Scientist: One residue catches my eye on this target: its only tryptophan, in a loop of the binding site, with two arginines and a histidine close by in the sequence. The protein is a VapC toxin family PIN domain ribonuclease from Halobacteriales, and the binder is a nanobody. Here are both chains.
Target sequence: MRCFDSTFVVDYLAGEQRTVDYLEEHADEAFSLPAVVLYEALEGGVRSAGPPEFRATRAHLSWADIAPFGETTALEAGRLQADLAERGRELNSADAMIGGTARELGATLVTADGDLTNDDVGAILDVDEY
Starting nanobody: QVQLQESGGGLVQAGGSLRLSCAASGNIFKIFAMGWYRQAPGKEREFVAAISSRGTTYYADSVKGRFTISRDNAKNTVYLQMNSLKPEDTAVYYCASAAGRYWGQGTQVTVSS

The predicted pose of the binder on its target:
Amino acid sequence: MRCFDSTFVVDYLAGEQRTVDYLEEHADEAFSLPAVVLYEALEGGVRSAGPPEFRATRAHLSWADIAPFGETTALEAGRLQADLAERGRELNSADAMIGGTARELGATLVTADGDLTNDDVGAILDVDEY
Amino acid sequence: QVQLQESGGGLVQAGGSLRLSCAASGNIFKIFAMGWYRQAPGKEREFVAAISSRGTTYYADSVKGRFTISRDNAKNTVYLQMNSLKPEDTAVYYCASAAGRYWGQGTQVTVSS
Repeated sequence: MRCFDSTFVVDYLAGEQRTVDYLEEHADEAFSLPAVVLYEALEGGVRSAGPPEFRATRAHLSWADIAPFGETTALEAGRLQADLAERGRELNSADAMIGGTARELGATLVTADGDLTNDDVGAILDVDEY
Repeated sequence: QVQLQESGGGLVQAGGSLRLSCAASGNIFKIFAMGWYRQAPGKEREFVAAISSRGTTYYADSVKGRFTISRDNAKNTVYLQMNSLKPEDTAVYYCASAAGRYWGQGTQVTVSS
């Protein structure tokens, strides 16, 4: 299972070929997006000059299931931050929520965020840089 | 190379029907949503309908109840059944996938009053 962060979604919605290639390469796997990642994509539409096109944005991301943020997800995000604190690291709240979602799912987190691709995060979270 | 090929456009009287087709090459169907967009002269391109690889459908409010999107996985083809056509539906209709990474060449739909 692959879980995608906002860096992937932004690049995908911008038409970046490497994101399309990544999905085709892993086409036999399940794909998920954390609910916070969906929100961030929709939030970008709210700041546009015209009316937001939430249905179009949701349709573009229909290749993934949406992973909810619940009590178990919150505990996994908290454990992730605690583990990183022991290594002298800290994620921002959104990245911790995304990482907690991936951990709850047992998924590989797919990202280009340097805050998530470093060796300290890689020691405790399954991360694939695209 | 991924190719999207539209067909089925034409001239029709108001209240009539047309069926558009979009054939896709490559593996686009198993991953990405397939969608229809339209552009009338002097206007921006607008979303019409989409169908996911799993069959979930999405419609613009302006076409709900009149247009139906469907897919044939054996033919790698999506269809747009357009019923109760109005003059304001006149546009070039484009098939698209992968969030606009792939586009067809377009097919003209003209609805006369």

Colleague: That tryptophan is Trp63, and the residues near it are Arg55, Arg58 and His60. The rest of the site is mostly helix, with greasy patches around Leu13, Val20 and Leu23. Nobody has measured binding here: the structures and the effects of each change are all computed by structure prediction. Residues are numbered straight along each chain, so the nanobody numbers don't follow an antibody scheme.

Scientist: What holds the starting design in place?

Colleague: In the model, all three binding loops take part. In CDR1, Ile31 and Phe32 lie against the helix around Leu23. Arg54 in CDR2 forms a salt bridge with the target's Asp65, and framework Asp61 forms one with the target's Arg55. CDR3 reaches Tyr12, Gln17 and Val20.

Scientist: Start in CDR3 with A99F. Ala99 is a small side chain touching the target's Tyr12, Leu13 and His60. Is the A99F variant going to bind the target worse?

Colleague: Yes, much worse, by prediction. Phe99 has no reliable position in the model, and the old contacts can't be counted on. Perhaps the large ring doesn't fit where a methyl group did, at least with the rest of the loop as it is. The starting design stays the best design so far.

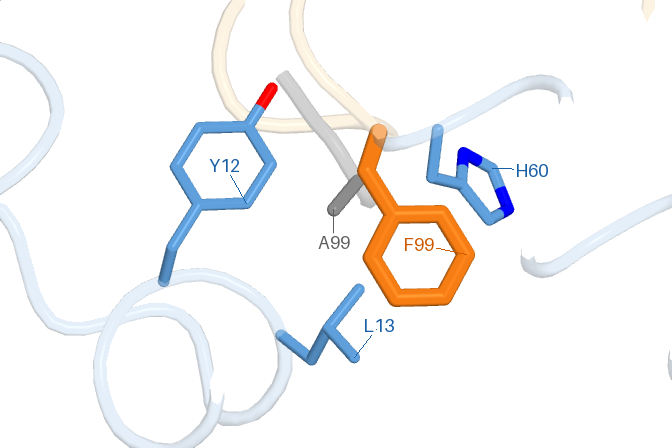
Close-up of A99F with the target's Tyr12, Leu13 and His60; the old side chain is gray, the new one orange and the target's residues blue. Dashes in these pictures mark polar contacts in a single prediction; some don't hold up in repeat predictions, and the text doesn't count them.

Scientist: Now CDR2. Tyr58 rests on the target's Ala59 and Ser62. The substitution is Y58F, which removes only the hydroxyl. Good or bad for binding?

Colleague: Neither, according to the prediction: it comes out about level. Phe58 still covers Ala59 but no longer touches Ser62. That suggests the aromatic ring does most of the work and the hydroxyl adds little. With no gain, the starting design is kept.

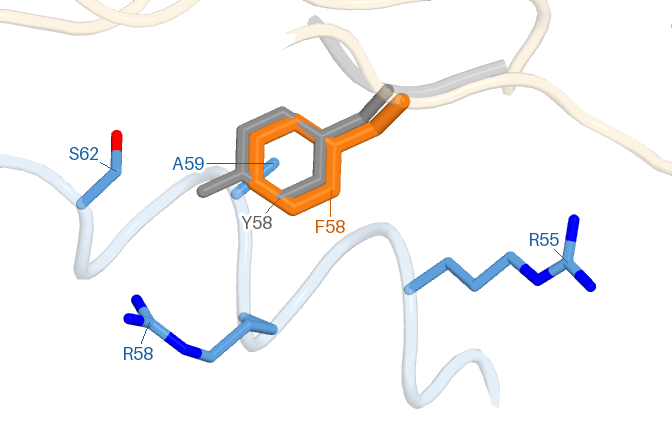
Close-up of Y58F with the target's Arg55, Arg58, Ala59 and Ser62.

Scientist: Same position, but with Y58T, so the ring goes and a small polar side chain takes its place. Would this variant be preferred over the best design so far for engaging the target?

Colleague: No, the reference is predicted to bind better, by a plain margin. Thr58 isn't placed with any confidence. The likely reason is the lost ring, since threonine is too small to cover Ala59 and Ser62 as tyrosine does. The starting design remains the reference.

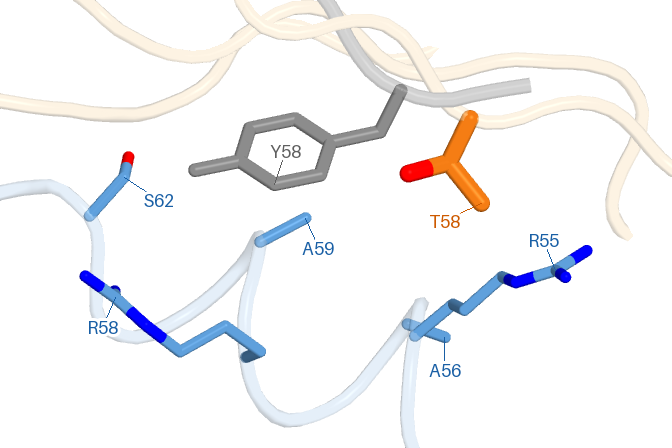
Close-up of Y58T with the target's Arg55, Ala56, Arg58, Ala59 and Ser62.

Scientist: Next, a double substitution, Y59W/A99F. Tyr59, also in CDR2, only grazes the target's Arg55, while Ala99 touches Tyr12, Leu13 and His60. Is this variant going to bind the target worse?

Colleague: No, better, in the prediction, and it becomes the best design so far. Phe99 now sits against Ala59 and His60, while Trp59 makes no lasting contact of its own. In CDR1, Asn27 reaches the target's Ala27, Ile31 reaches its Phe31, and Phe32 reaches Trp63. There are losses too: Tyr37's hydrogen bond to His60 and Arg101's to Gln17. Binder Lys64 also no longer sits near Arg55, which removes a clash of like charges.

Scientist: So which substitution earns the credit?

Colleague: That can't be settled. A99F alone is predicted to be harmful, so its effect depends on its surroundings, but Y59W isn't tested alone.

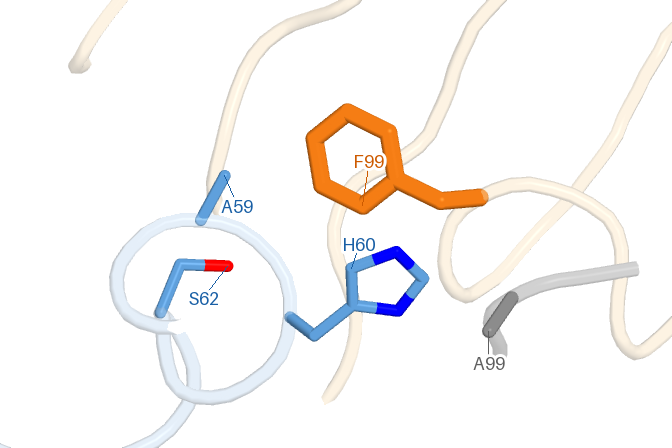
Close-up of A99F in the Y59W/A99F variant, with the old binder laid onto the new pose and the target's Ala59, His60 and Ser62 shown.

Scientist: On that new background, take I31F/R101K. Ile31 touches the target's Leu23, Glu24, Ala27 and Phe31. Arg101 lies against Tyr12 and Val20, and its side chain hydrogen-bonds to the backbone of Tyr12. Good or bad for binding?

Colleague: Bad, and by a large predicted margin. Neither Phe31 nor Lys101 on the binder settles into a trustworthy position. Both substitutions alter residues with real contacts, so this result alone can't say which one does the damage. The Y59W/A99F design is kept.

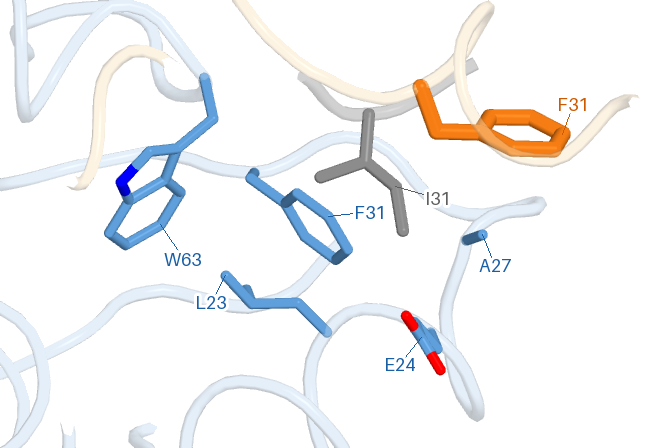
Close-up of I31F with the target's Leu23, Glu24, Ala27, Phe31 and Trp63.

Scientist: Another pair: Y58H/R101T. Tyr58 rests on Ala59 at this stage, and Arg101 has the Tyr12 and Val20 contacts you just heard about. Would the variant be preferred over the best design so far?

Colleague: No, the reference is predicted to bind far better. His58 and Thr101 both lack a dependable position. Threonine is shorter than arginine and carries no charge, so it probably can't replace those contacts, but the share owed to Y58H stays unknown. The best design so far doesn't change.

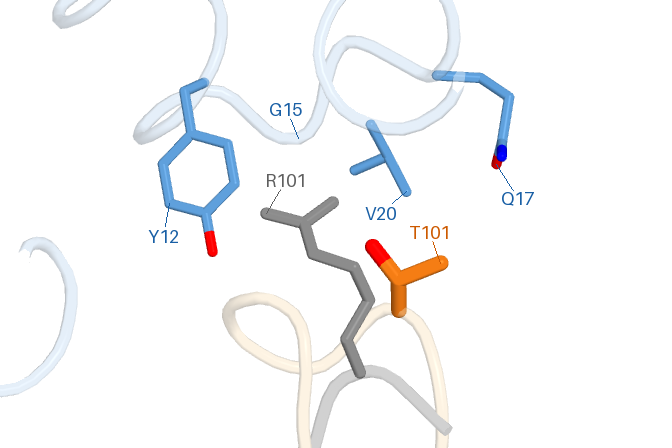
Close-up of R101T with the target's Tyr12, Gly15, Gln17 and Val20.

Scientist: Here is a small one, S52A. Ser52 in CDR2 makes only a marginal contact with the target's Ser62. Is the S52A variant going to bind the target worse?

Colleague: No, better, by prediction, so S52A is carried forward. Yet Ala52 makes the same marginal contact with Ser62, so the contacts don't explain the gain. The most one can infer is that the serine hydroxyl isn't needed there.

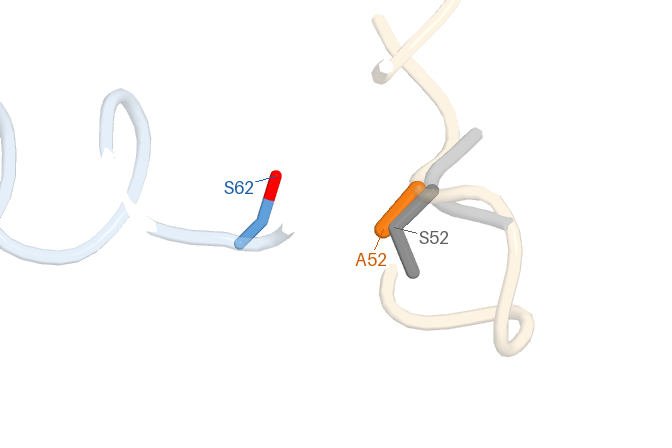
Close-up of S52A with the target's Ser62.

Scientist: Then A33D, in CDR1. Ala33 is another small residue that just reaches Ser62, and the substitution brings in a negative charge. Good or bad for binding?

Colleague: Bad, with a large predicted loss, even though Asp33 gains a hydrogen bond to His60. Elsewhere, Lys30 bonds to the backbone of the target's Ala27, Phe32 touches Glu24 and Ala98 touches Val20. In exchange, Asn27 loses its hydrogen bond to the backbone of Glu24 and its contact with Ala27, and Ile28 lets go of Glu24. The contacts don't clearly account for so large a drop; the cost of pulling a charge out of water may contribute. The design with S52A stays in front.

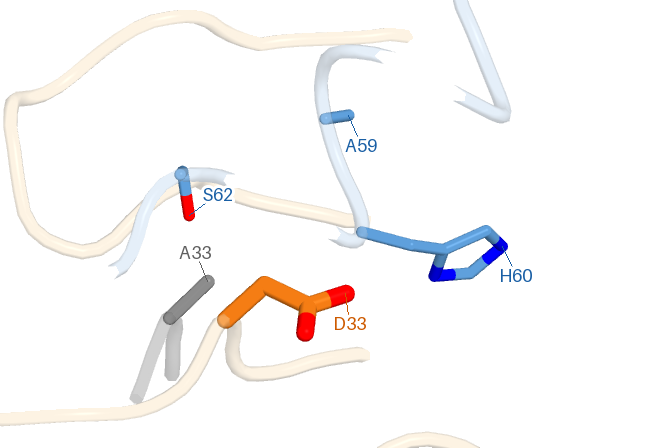
Close-up of A33D with the target's Ala59, His60 and Ser62.

Scientist: Now R101K by itself. Arg101 still bonds to the backbone of Tyr12 and lies along Tyr12 and Val20. Lysine keeps the positive charge. Would this variant be preferred over the best design so far?

Colleague: No, the reference is expected to bind far better. Lys101 has no settled position. Positive charge alone evidently isn't enough, and arginine's broader, flatter end group may be what suits this spot. It also shows that R101K can do severe harm without I31F, which leaves I31F itself unjudged. The reference stands.

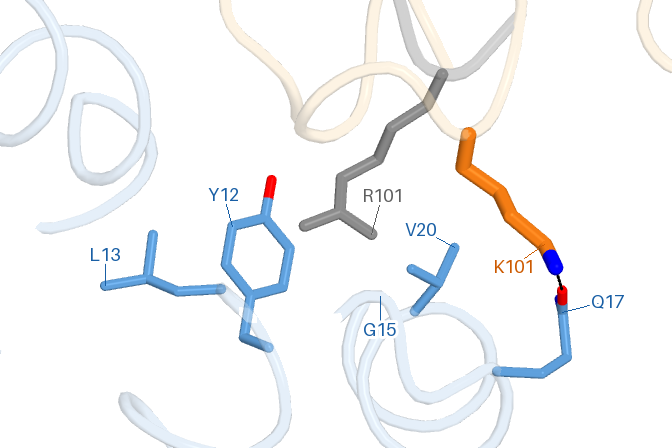
Close-up of R101K with the target's Tyr12, Leu13, Gly15, Gln17 and Val20.

Scientist: Back to position 58 with Y58D. The tyrosine rests on Ala59, and aspartate swaps its ring for a short, charged side chain. Is the Y58D variant going to bind the target worse?

Colleague: Yes, far worse, the model predicts. Asp58 isn't confidently placed. As with Y58T, the ring is gone, and a charge is a poor partner for the methyl group of Ala59. The best design so far is unchanged.

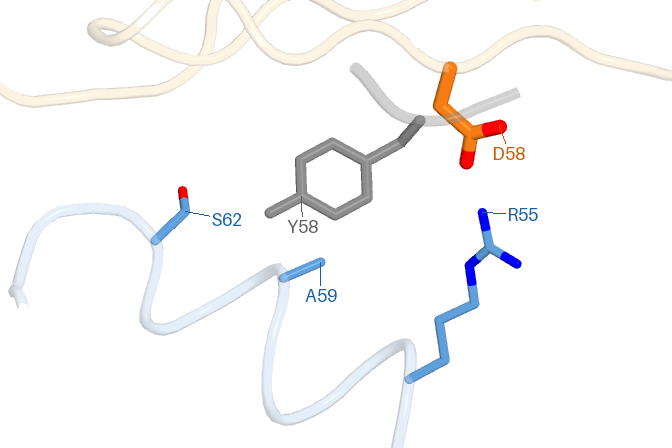
Close-up of Y58D with the target's Arg55, Ala59 and Ser62.

Scientist: N27D is next, in CDR1. The Asn27 side chain hydrogen-bonds to the backbone of the target's Glu24 and touches its Ala27. Asparagine and aspartate are nearly the same shape. Good or bad for binding?

Colleague: Bad, again by a wide predicted margin. Asp27 has no dependable position. With shape nearly constant, charge is the natural suspect: a negative side chain beside Glu24, itself negative, is likely to be repelled. The design with S52A is kept.

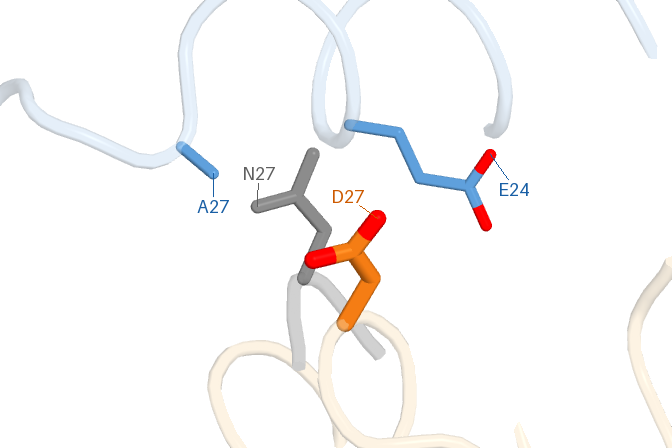
Close-up of N27D with the target's Glu24 and Ala27.

Scientist: In CDR3, consider G100P. Gly100 has no lasting contact with the target, and proline is stiffer and greasier. Would the G100P variant be preferred over the best design so far?

Colleague: Yes, it is predicted to bind better, and it takes over as the best design so far. Pro100 covers Leu13, Ala14 and Gly15, and the whole nanobody shifts on the target. Tyr37 regains its hydrogen bond to His60, Phe47 touches Ala56, and Tyr58 reaches the target's Arg58. The price is Asn27's contacts with Glu24 and Ala27, and Ile28's with Glu24. A plausible reason for the gain is the new nonpolar surface against Leu13 and Ala14.

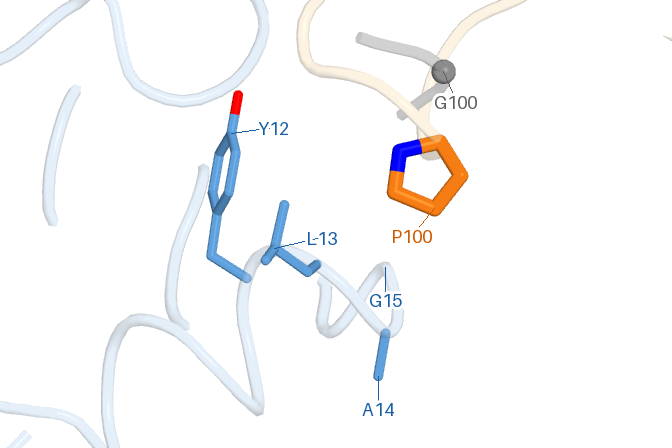
Close-up of G100P, with the old binder laid onto the new pose and the target's Tyr12, Leu13, Ala14 and Gly15 shown.

Scientist: Further along the loop, there is Y102N. Tyr102 hydrogen-bonds to the target's Gln17 and lies against Val20. Is the Y102N variant going to bind the target worse?

Colleague: Yes, much worse, by prediction. Asn102 can't be placed reliably. It is polar enough to form hydrogen bonds but has no ring to cover Val20, which is probably where it falls short. The G100P design remains the reference.

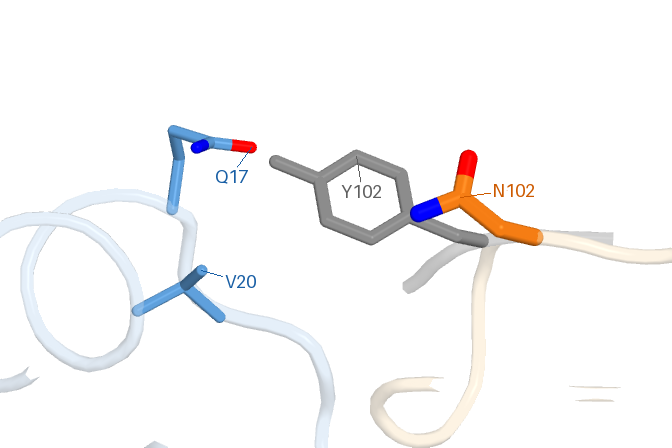
Close-up of Y102N with the target's Gln17 and Val20.

Scientist: What about A98G/P100N? Ala98 touches Val20, and Pro100 covers Leu13, Ala14 and Gly15. Good or bad for binding?

Colleague: Bad, and the predicted loss is large. Neither Gly98 nor Asn100 has a confident position. Both substitutions take nonpolar surface away from a nonpolar part of the target, which may be the cause, but the two effects can't be separated. The best design so far holds.

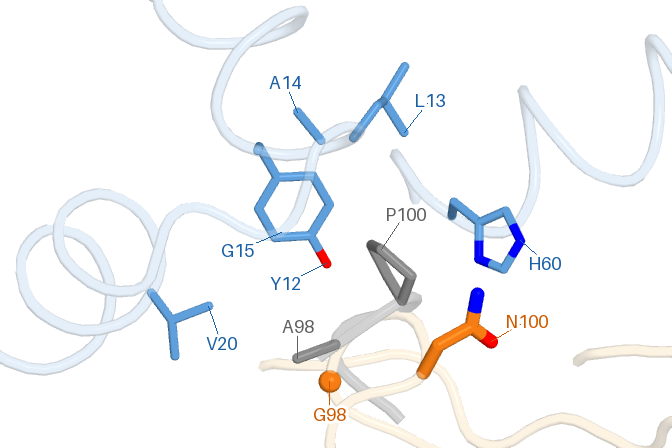
Close-up of P100N and A98G with the target's Tyr12, Leu13, Ala14, Gly15, Val20 and His60.

Scientist: And Y102A, which strips Tyr102 down to a methyl group, when the tyrosine has that bond to Gln17 and the contact with Val20? Would it be preferred over the best design so far?

Colleague: No, the reference is predicted to bind far better. Ala102 has no trustworthy position. Alanine can neither cover Val20 as broadly nor hydrogen-bond to Gln17 through its side chain. Together with Y102N, this points to the ring as something the position needs.

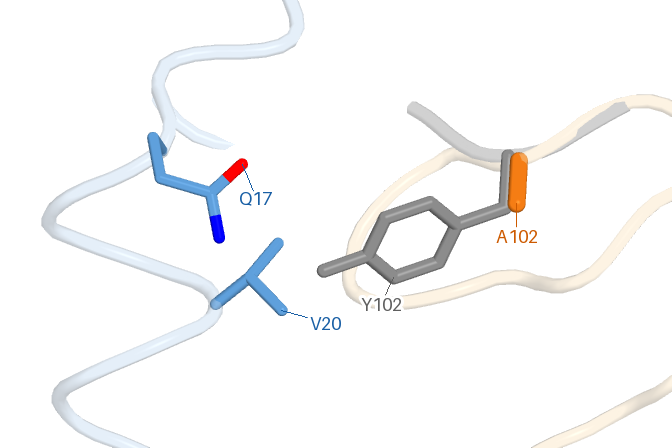
Close-up of Y102A, with the variant laid onto the earlier design's pose and the target's Gln17 and Val20 shown.

Scientist: Which design comes out on top overall?

Colleague: The G100P variant, which also carries Y59W, A99F and S52A. It is predicted to bind far better than the starting design, though confidence in its modelled interface is only moderate.
Final nanobody: QVQLQESGGGLVQAGGSLRLSCAASGNIFKIFAMGWYRQAPGKEREFVAAIASRGTTYWADSVKGRFTISRDNAKNTVYLQMNSLKPEDTAVYYCASAFPRYWGQGTQVTVSS

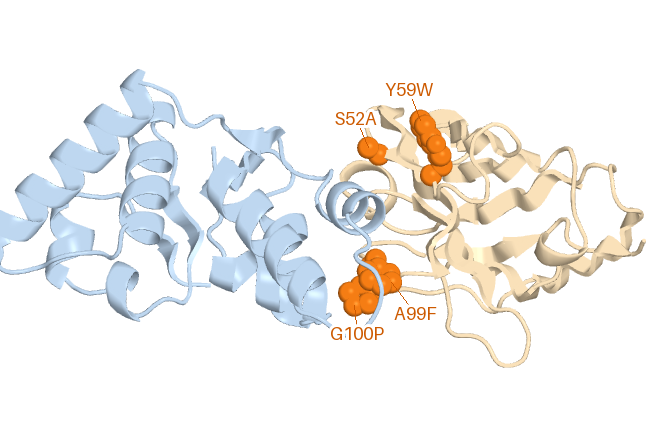
The whole final complex, with the target in pale blue, the binder in pale orange and the side chains that differ from the start as orange spheres.

Scientist: So what does this target want from a binder?

Colleague: The predictions favor an aromatic side chain at position 58, over Ala59 and Ser62. Tyrosine and phenylalanine are about equal there, while threonine and aspartate lose out. They favor tyrosine at 102, against Val20 and Gln17, and arginine at 101, where even lysine fails. Proline at 100 suits the nonpolar stretch at Leu13 and Ala14.

Scientist: And the less certain positions?

Colleague: Phenylalanine at 99 is favored only in company: it hurts alone and helps alongside Y59W. Alanine at 52 is favored without a clear reason. Ile31 and Phe32 cover the patch around Leu23, and the salt bridges from Arg54 to Asp65 and from Asp61 to Arg55 appear in both the first and final models. Keeping them seems sensible, though none of these is tested by a substitution of its own.

Scientist: What should a designer avoid?

Colleague: New negative charge in CDR1 or at position 58: A33D, N27D and Y58D are all predicted to be very costly. Avoid trading the CDR3 tyrosine or arginine for something smaller or merely similar. And don't trust a single new hydrogen bond as a sign of success, because A33D gains one to His60 and is still predicted to bind far worse.